The target was large ribosomal subunit protein uL23 from an unclassified member of the Mycoplasmatales, possibly a single domain of it: MIIQKPILSEKSKLIHQNNNNVYSFYVLPSANKYQIKDALQKMFQVKIKKIRTSRQKPVLQKTKYLQKLPGKIYTKPSKKAFIELSSGQKLPNIFQE

The starting binder was a nanobody (VHH) of 124 residues: QVQLVESGGSLVQPGGSLRLSCAASGRTSSIYFIGWFRQAPGKEREFVAAIIWGGNITNYADSAKGRFTLSRDNTKNTVYLQMNSLKPDDTAVYYCAAQTHLYYPGVVEGYDYWGQGTQVTVSS

In silico complex, binder last:
């Protein structure tokens, strides 16, 4: 599924407080902006004014248990989408907190 | 974690109206969508309508548009399906379902909690 889950970090909460019609989601890494925009507009029946995406590179994980095992462990690749809804549109609080 | 109890199913005449209720309890703060689905004998369970939890965004199947209306009562954690202009083809067991992981609201597989169902019969 293209839209995976909302991003509810402290950073995303601060972004929303500064511009209360902006929301963030984890999305399928292979999805482009147009696919993401279409999916969100159909799911929530909203108009998206602006969309931006950011791909997160895999990051080497550090753990004390890995000192006993050979090899390296990386985080999964992921993609974030940041959407700005048209004026006057808002999603329920579960998407902010 | 989420419990759903449907009520309001009954026998009605064609052209009649009926209101179904779905009362949600438990961890209701984790709900994204509440959906109504129905299953007629010998058929697959099909989407009827869904409403976003905590808002007024609704999605309707083509068969429901113009005849069925979703609403909710925030004070009772209850969703209502108002069904008007009922037809014999609307005869089915109606199920309330909750989606606690975000998915498309019209897709059965996206719903992880289900009520027991309420029978609606439209017959002359």
């Amino acid at each position: 599924m293209i839209i995976q889950k909302p991003i509810l970090s402290e950073k995303s909460k601060l972004i929303h407080q500064n511009n209360n019609n902006v929301y963030s989601f984890y999305v399928l890494p292979s999805a482009n902006k147009y696919q993401i925009k279409d999916a969100l507009q159909k799911m929530f029946q909203v108009k998206i004014k602006k969309i931006r995406t950011s791909r997160q590179k895999p990051v080497l994980q550090k753990t004390k248990y890995l000192q006993k095992l050979p090899g390296k462990i990386y985080t999964k690749p992921s993609k974030k989408a940041f959407i700005e809804l048209s004026s006057g549109q808002k999603l329920p609080n579960i998407f902010q907190e | 974690q989420v419990q759903l109890v449907e009520s309001g199913g009954s026998l009605v005449q064609p052209g009649g109206s009926l209101r179904l209720s779905c009362a949600a309890s438990g961890r209701t703060s984790s709900i994204y969508f509440i959906g109504w689905f129905r299953q007629a004998p010998g058929k697959e369970r099909e989407f009827v309508a869904a409403i976003i939890w905590g808002g007024n965004i609704t999605n309707y199947a083509d068969s429901a548009k113009g005849r069925f209306t979703l609403s909710r009562d925030n004070t009772k954690n209850t969703v209502y399906l108002q069904m008007n202009s009922l037809k014999p083809d609307d005869t089915a067991v109606y199920y309330c379902a909750a989606q606690t992981h975000l998915y498309y609201p019209g897709v059965v597989e996206g719903y992880d909690y289900w009520g027991q169902g309420t029978q609606v019969t439209v017959s002359s």

The site brought together the target's helical residues Met43, Phe44, Ile94 and Phe95, its strand residues Pro6 and Phe25, and its loop residues Met1, Gln45 and Pro92. The nanobody met it with all three binding loops: Tyr32 and Phe33 in CDR1, Ile52 and residues 57 to 59 in CDR2, and Leu102, Tyr103 and Tyr104 in CDR3. Numbering runs sequentially along each chain and follows no antibody scheme. All structures and binding outcomes here were computed, and none was measured. Each new design was built from, and compared with, the best design so far.

## Design 1: G55P

Gly55, in the binder's CDR2, lay just within reach of the target's Pro92. Replacing it with proline was predicted to be severely damaging, and the edit was dropped. The complex could no longer be modelled reliably. Proline restricts the backbone and has no amide hydrogen to donate, so it may have been incompatible with the turn this loop needed.

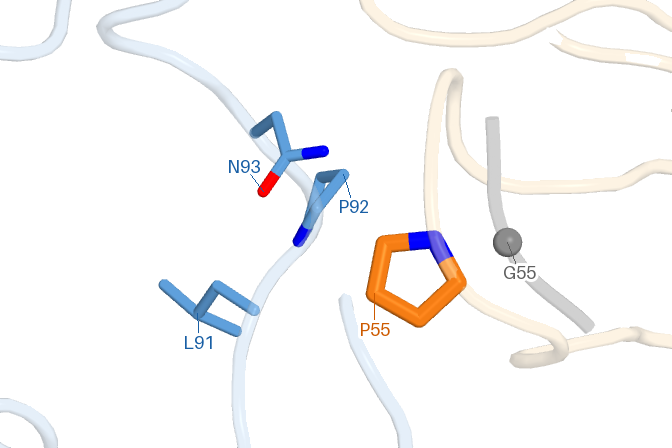
G55P near the target's Leu91, Pro92 and Asn93, with the old side chain in gray, the new one in orange and target residues in blue. Throughout, dashed lines are the polar contacts of just the one model drawn; some don't hold up in repeat predictions, and the text doesn't count them.

## Design 2: I52L/I57N

The binder's Ile52 rested against the target's Phe44, Pro92 and Phe95, while Ile57 lay against the target's Phe44 and Gln45. Together, the edits were predicted to be advantageous, and this became the best design so far.

Leu52 kept the same hydrophobic partners, and Asn57 formed a hydrogen bond to the backbone of the target's Phe44. Elsewhere, the binder's Asn59 and Tyr104 gained hydrogen bonds to the target backbone at Met43 and Ile2, respectively. A small amide plausibly suited this accessible stretch of backbone better than a hydrocarbon did, although the contributions of the two edits could not be separated.

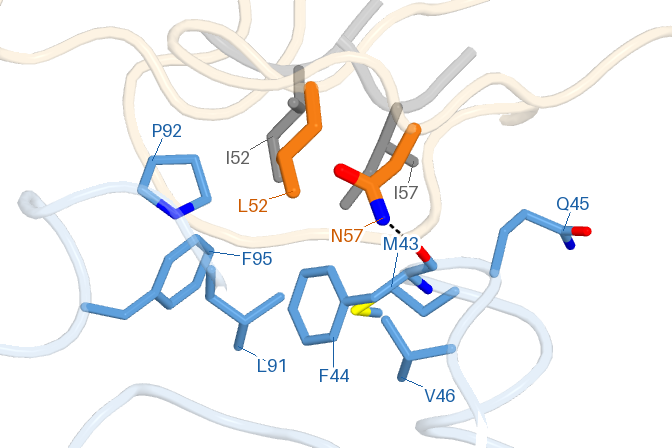
I52L/I57N with the target's Met43, Phe44, Gln45, Pro92 and Phe95.

## Design 3: N59R

The binder's Asn59 was hydrogen-bonded to the target's Gln45 and to the backbone of its Met43. Arginine here was predicted to be damaging and was not kept. Arg59 lost those bonds and only grazed the target's Lys42, Met43 and Gln45. It was probably too long to place its polar groups where the compact amide had sat, and its positive charge may have been unwelcome near Lys42.

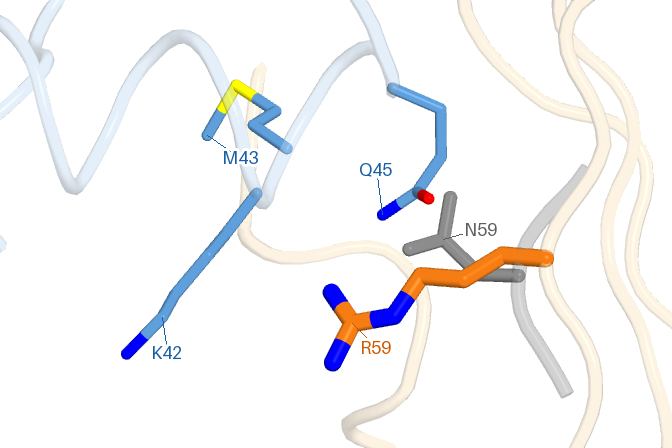
N59R with the target's Lys42, Met43 and Gln45.

## Design 4: Y32N/Y103A

In the binder, Tyr32 covered the target's Pro6, Ile94 and Phe95, and Tyr103 leaned on the target's Met1. Exchanging both rings for small side chains was predicted to be highly damaging, so both tyrosines stayed. No dependable binding mode emerged. The loss of nonpolar surface was a likely cause, but this design alone could not show which ring mattered.

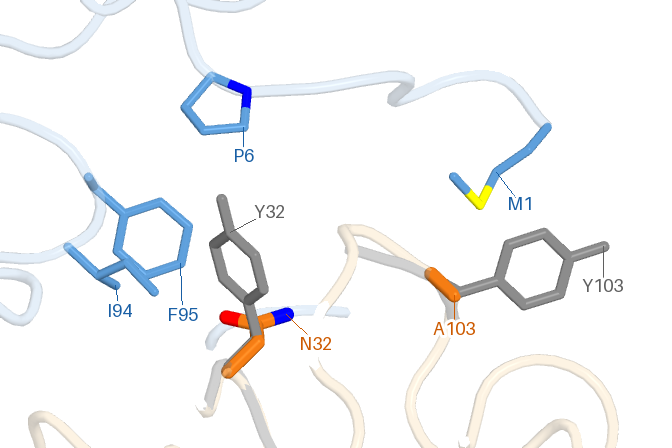
Y32N/Y103A laid onto the earlier design's pose, with the target's Met1, Pro6, Ile94 and Phe95.

## Design 5: Y104E

Tyr104, in the binder's CDR3, contacted the target's Met1 and Met43 and made a hydrogen bond to the backbone of its Ile2. The change to glutamate was predicted to be advantageous, and it joined I52L/I57N in the best design so far.

Glu104 only brushed the two methionines, and the hydrogen bond was gone, so the contacts did not explain the gain. An acidic residue might have complemented this lysine-rich target, but no salt bridge was seen to support that idea.

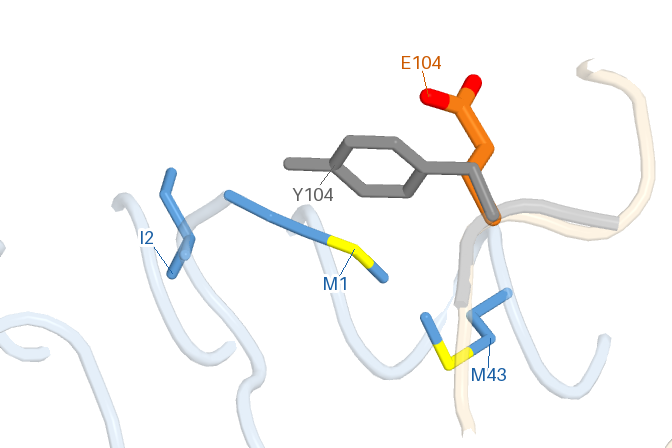
Y104E with the target's Met1, Ile2 and Met43.

## Design 6: L52F/L102I

The binder's Leu52 sat against the target's Phe44, Pro92 and Phe95, and its Leu102 nestled among the target's Phe25, Met43, Phe44 and Phe95. The pair of edits was predicted to be severely damaging and was discarded. The nanobody could not be placed on the target with confidence.

Both replacements were hydrophobic, which suggested that shape mattered as well. Phenylalanine is bulkier than leucine, and isoleucine branches closer to the backbone. Either difference could have spoiled a close fit.

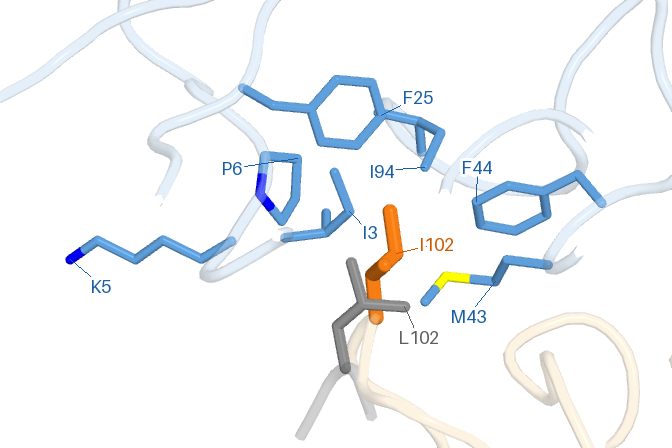
L102I with the target's Pro6, Phe25, Met43, Phe44 and Ile94.

## Design 7: Y32Q

This design changed only the binder's Tyr32, the ring over the target's Pro6, Ile94 and Phe95. Glutamine was predicted to be very damaging, and tyrosine was retained. The modelling gave no trustworthy complex. A flexible amide probably could not replace a broad, flat ring against these nonpolar side chains. Losing Tyr32 may therefore have been enough to account for design 4 as well.

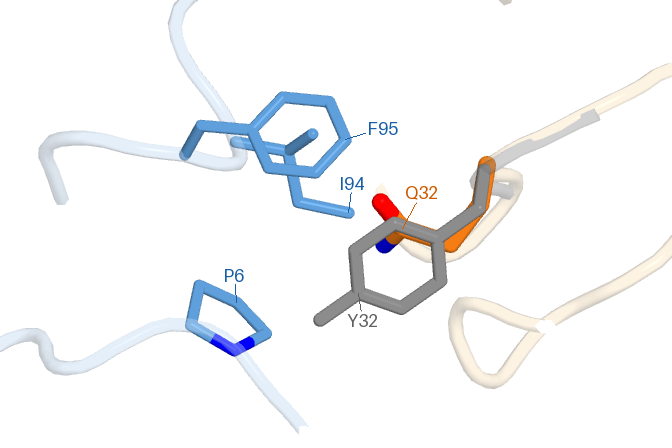
Y32Q laid onto the earlier design's pose, with the target's Pro6, Ile94 and Phe95.

## Design 8: F33Y/L52I

The binder's Phe33 lay against the target's Met43 and Phe44, and Leu52 touched the target's Phe44, Pro92 and Phe95. Adding a hydroxyl to the first and restoring isoleucine at the second was predicted to be strongly damaging. Neither edit was carried forward.

Tyr33 stayed against Phe44 and hydrogen-bonded to the backbone of Met43, but no longer packed against that residue. Ile52 kept Phe44 and Pro92 but lost Phe95. The new hydrogen bond evidently did not make up for what was lost. Since Ile52 had reached Phe95 in the starting design, the tyrosine may have shifted the fit, though neither edit was tested alone.

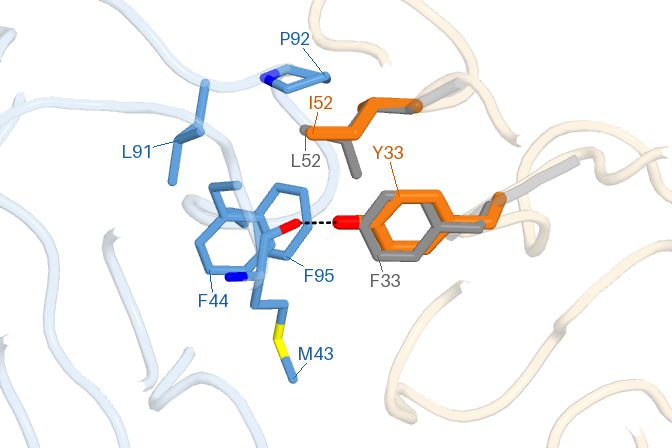
F33Y/L52I with the target's Met43, Phe44, Pro92 and Phe95.

## Design 9: Y103S

The ring of the binder's Tyr103 rested on the target's Met1. Serine in its place was predicted to be tolerated, with no clear gain, so the best design so far was unchanged. Ser103 made only glancing contact with the target's Met1 and Met43. The ring apparently contributed little, which pointed further to Tyr32 as the more important loss in design 4.

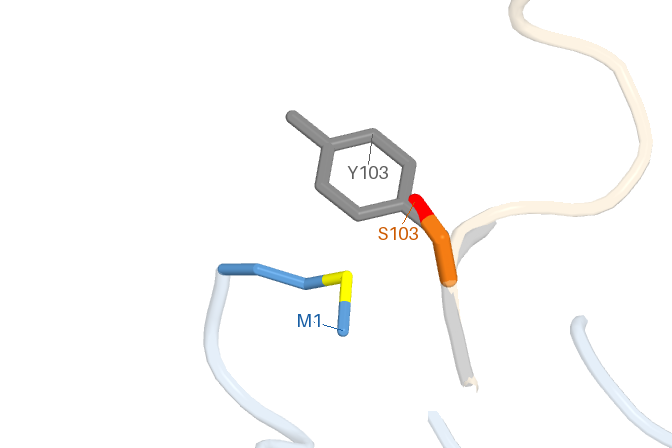
Y103S with the target's Met1.

## Design 10: L102W

The binder's Leu102 occupied the space among the target's Phe25, Met43, Phe44 and Phe95. Tryptophan was predicted to be severely damaging there and was rejected. No convincing arrangement of the two proteins was found. The large, rigid indole probably could not fit where leucine did. Read alongside design 6, this suggested a pocket selective for size and shape.

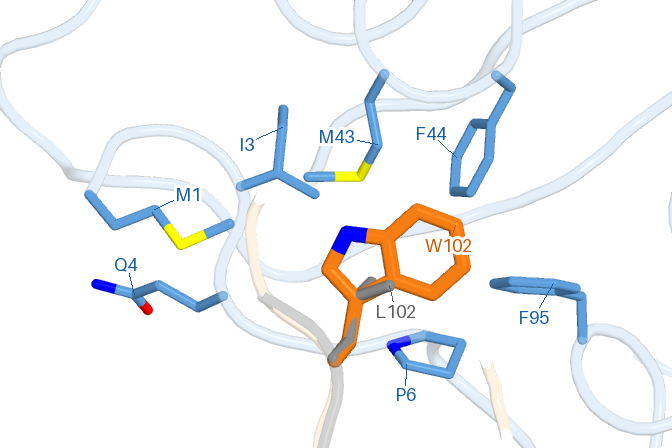
L102W laid onto the earlier design's pose, with the target's Met1, Pro6, Met43, Phe44 and Phe95.

## Design 11: P105G

Pro105, in the binder's CDR3, pressed against the target's Met43. A glycine at this position was predicted to be highly damaging, and proline remained. The binding mode became uncertain. The edit removed both a nonpolar contact and a backbone restraint, and a looser CDR3 may have been less able to hold Leu102 in place.

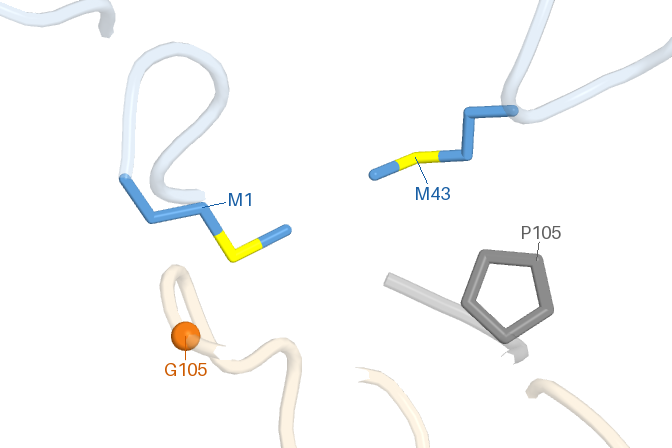
P105G laid onto the earlier design's pose, with the target's Met1 and Met43.

## Design 12: S30F

Ser30, in the binder's CDR1, made only marginal contact with the target's Ile94. Phenylalanine was predicted to be tolerated, but it brought no clear benefit and was not adopted. Phe30 still only skimmed Ile94, although the binder's Glu104 settled against the target's Met1. Position 30 seemed to lie at the rim, where a larger hydrophobic group found little to cover.

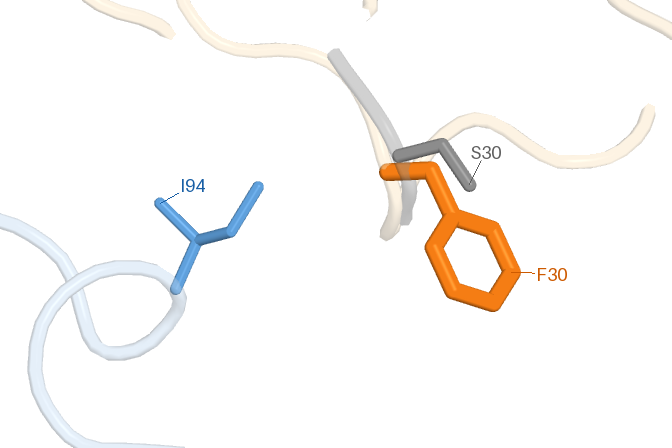
S30F with the target's Ile94.

## Design 13: G55M

The binder's Gly55 had no side chain to offer the nearby target residue Pro92. Methionine was predicted to be advantageous, and the best design so far now carried it alongside I52L/I57N/Y104E.

Met55 lay against the target's Lys90 and Pro92. The binder's Asn57 also gained a hydrogen bond to the backbone of the target's Gln45, and Glu104 made closer contact with the target's Met1. The flexible, nonpolar methionine probably extended the interface over the proline ring and the hydrocarbon part of the lysine. The result also suggested that design 1 had suffered from proline's constraints more than from the loss of glycine.

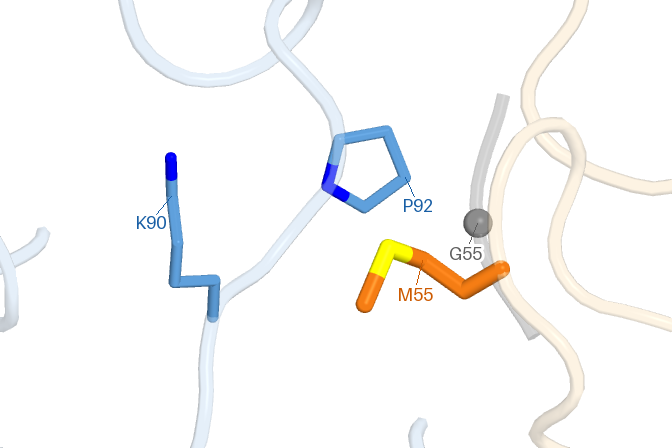
G55M with the target's Lys90 and Pro92.

## Design 14: Y103R

Here the binder's Tyr103, still against the target's Met1, became arginine. The edit was predicted to be tolerated, with no real difference either way, and tyrosine was kept. Arg103 maintained the contact with Met1. The position was probably open enough for a long side chain to touch the methionine while leaving its charge in solvent.

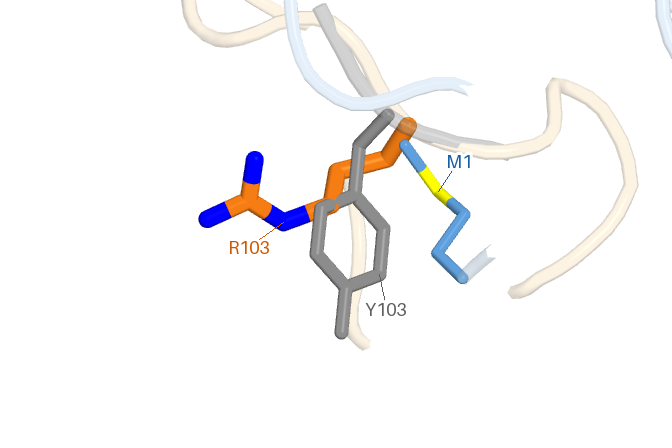
Y103R with the target's Met1.

## Design 15: F33R

The binder's Phe33 presented its ring to the target's Met43 and Phe44. Arginine was predicted to be very damaging at this position and was set aside. The modelled complex was too uncertain to assign contacts. Replacing a ring with a charged group against nonpolar side chains was probably costly, a reading consistent with design 8, in which position 33 had also become more polar.

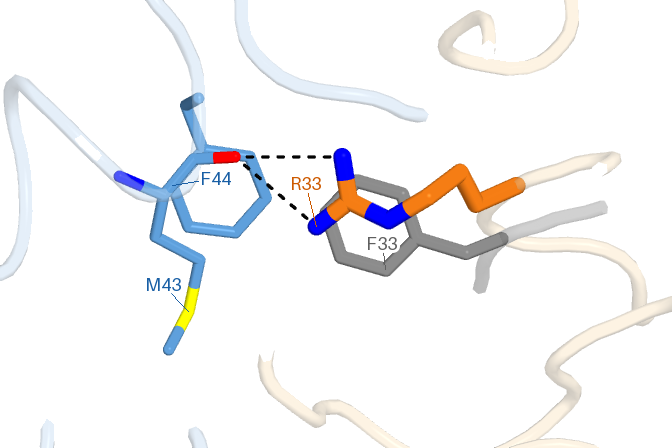
F33R with the target's Met43 and Phe44.

## Design 16: Y103M

Methionine was substituted for the binder's Tyr103, the neighbor of the target's Met1. It was predicted to be tolerated, but did not displace the best design so far. Met103 also rested against Met1. With small polar, charged, aliphatic and aromatic residues all faring similarly, this side chain appeared to play little part in recognition.

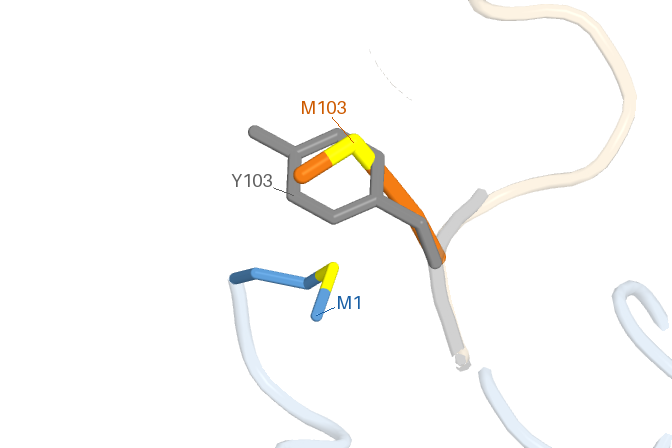
Y103M with the target's Met1.

## Design 17: L52H

The binder's Leu52 filled the space beside the target's Phe44, Pro92 and Phe95. The exchange for histidine was predicted to be severely damaging, so leucine stayed. No credible bound structure resulted. The polar imidazole probably lacked hydrogen-bonding partners among these side chains, and, like the phenylalanine of design 6, it put a flat ring where a branched aliphatic group had fitted.

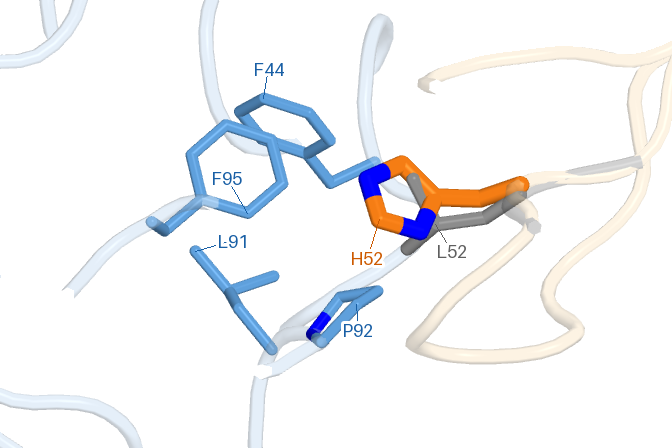
L52H laid onto the earlier design's pose, with the target's Phe44, Leu91, Pro92 and Phe95.

## Design 18: I31P/Y32M

In CDR1, the binder's Ile31 lightly touched the target's Ile94, while Tyr32 spanned the target's Pro6, Ile94 and Phe95. Changing both was predicted to be highly damaging, and neither edit was kept. The nanobody had no well-defined position on the target. Methionine may have been a poor substitute for the ring, proline may have distorted the loop, or both. The design therefore left open whether a nonaromatic hydrophobic residue could serve at position 32.

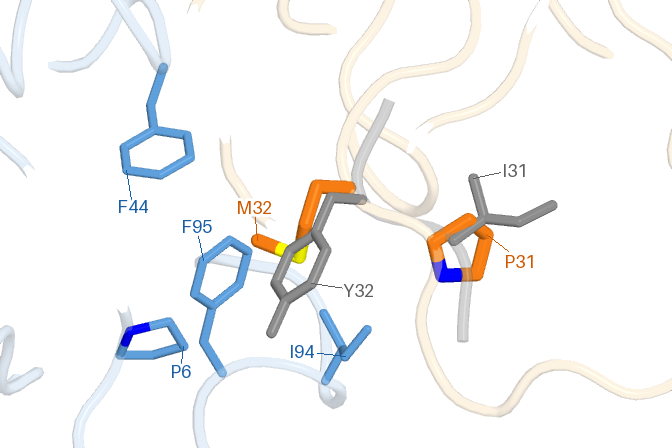
I31P/Y32M laid onto the earlier design's pose, with the target's Pro6, Phe44, Ile94 and Phe95.

## The resulting nanobody

The best design overall was design 13, which carried I52L/G55M/I57N/Y104E. It was predicted to bind far better than the starting nanobody, although its modelled interface was only moderately confident.

Its sequence was: QVQLVESGGSLVQPGGSLRLSCAASGRTSSIYFIGWFRQAPGKEREFVAAILWGMNNTNYADSAKGRFTLSRDNTKNTVYLQMNSLKPDDTAVYYCAAQTHLYEPGVVEGYDYWGQGTQVTVSS

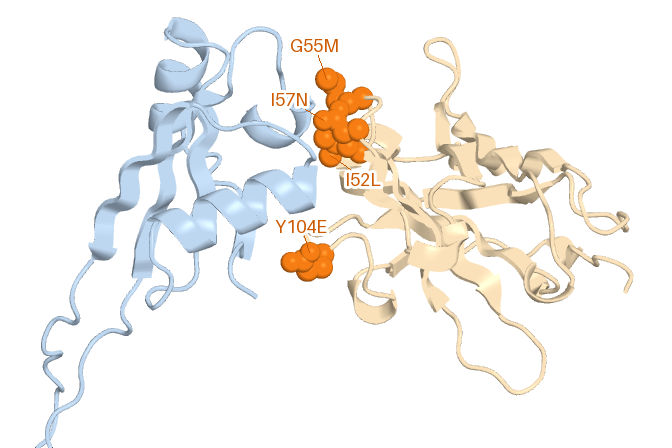
The whole final complex, with the target in pale blue, the binder in pale orange and the side chains that differ from the start as orange spheres.

## What this target wants from a binder

The predictions favored a closely fitted hydrophobic core over the target's Pro6, Phe25, Met43, Phe44, Pro92, Ile94 and Phe95. In the binder, this meant aromatic rings at Tyr32 and Phe33, leucines at 52 and 102, and Pro105 against the target's Met43. Beside that core, they favored the short amides of the binder's Asn57 and Asn59, which hydrogen-bonded to the target's Met43 to Gln45 segment, largely through its backbone. Leu52 and Asn57 were supported as a pair.

At the edge, the predictions favored methionine at binder position 55, reaching the target's Lys90 and Pro92, and glutamate at 104, for reasons the contacts left unclear. Binder position 103 accepted varied side chains and position 30 accepted a large one, without gain in either case.

The changes to avoid in the binder, on these predictions, were polar or charged replacements at 32, 33 and 52, tryptophan at 102, arginine at 59, proline at 55 and glycine at 105. Even conservative edits fared badly when paired in the core, so a side chain there appeared to need a matching shape as well as nonpolar character.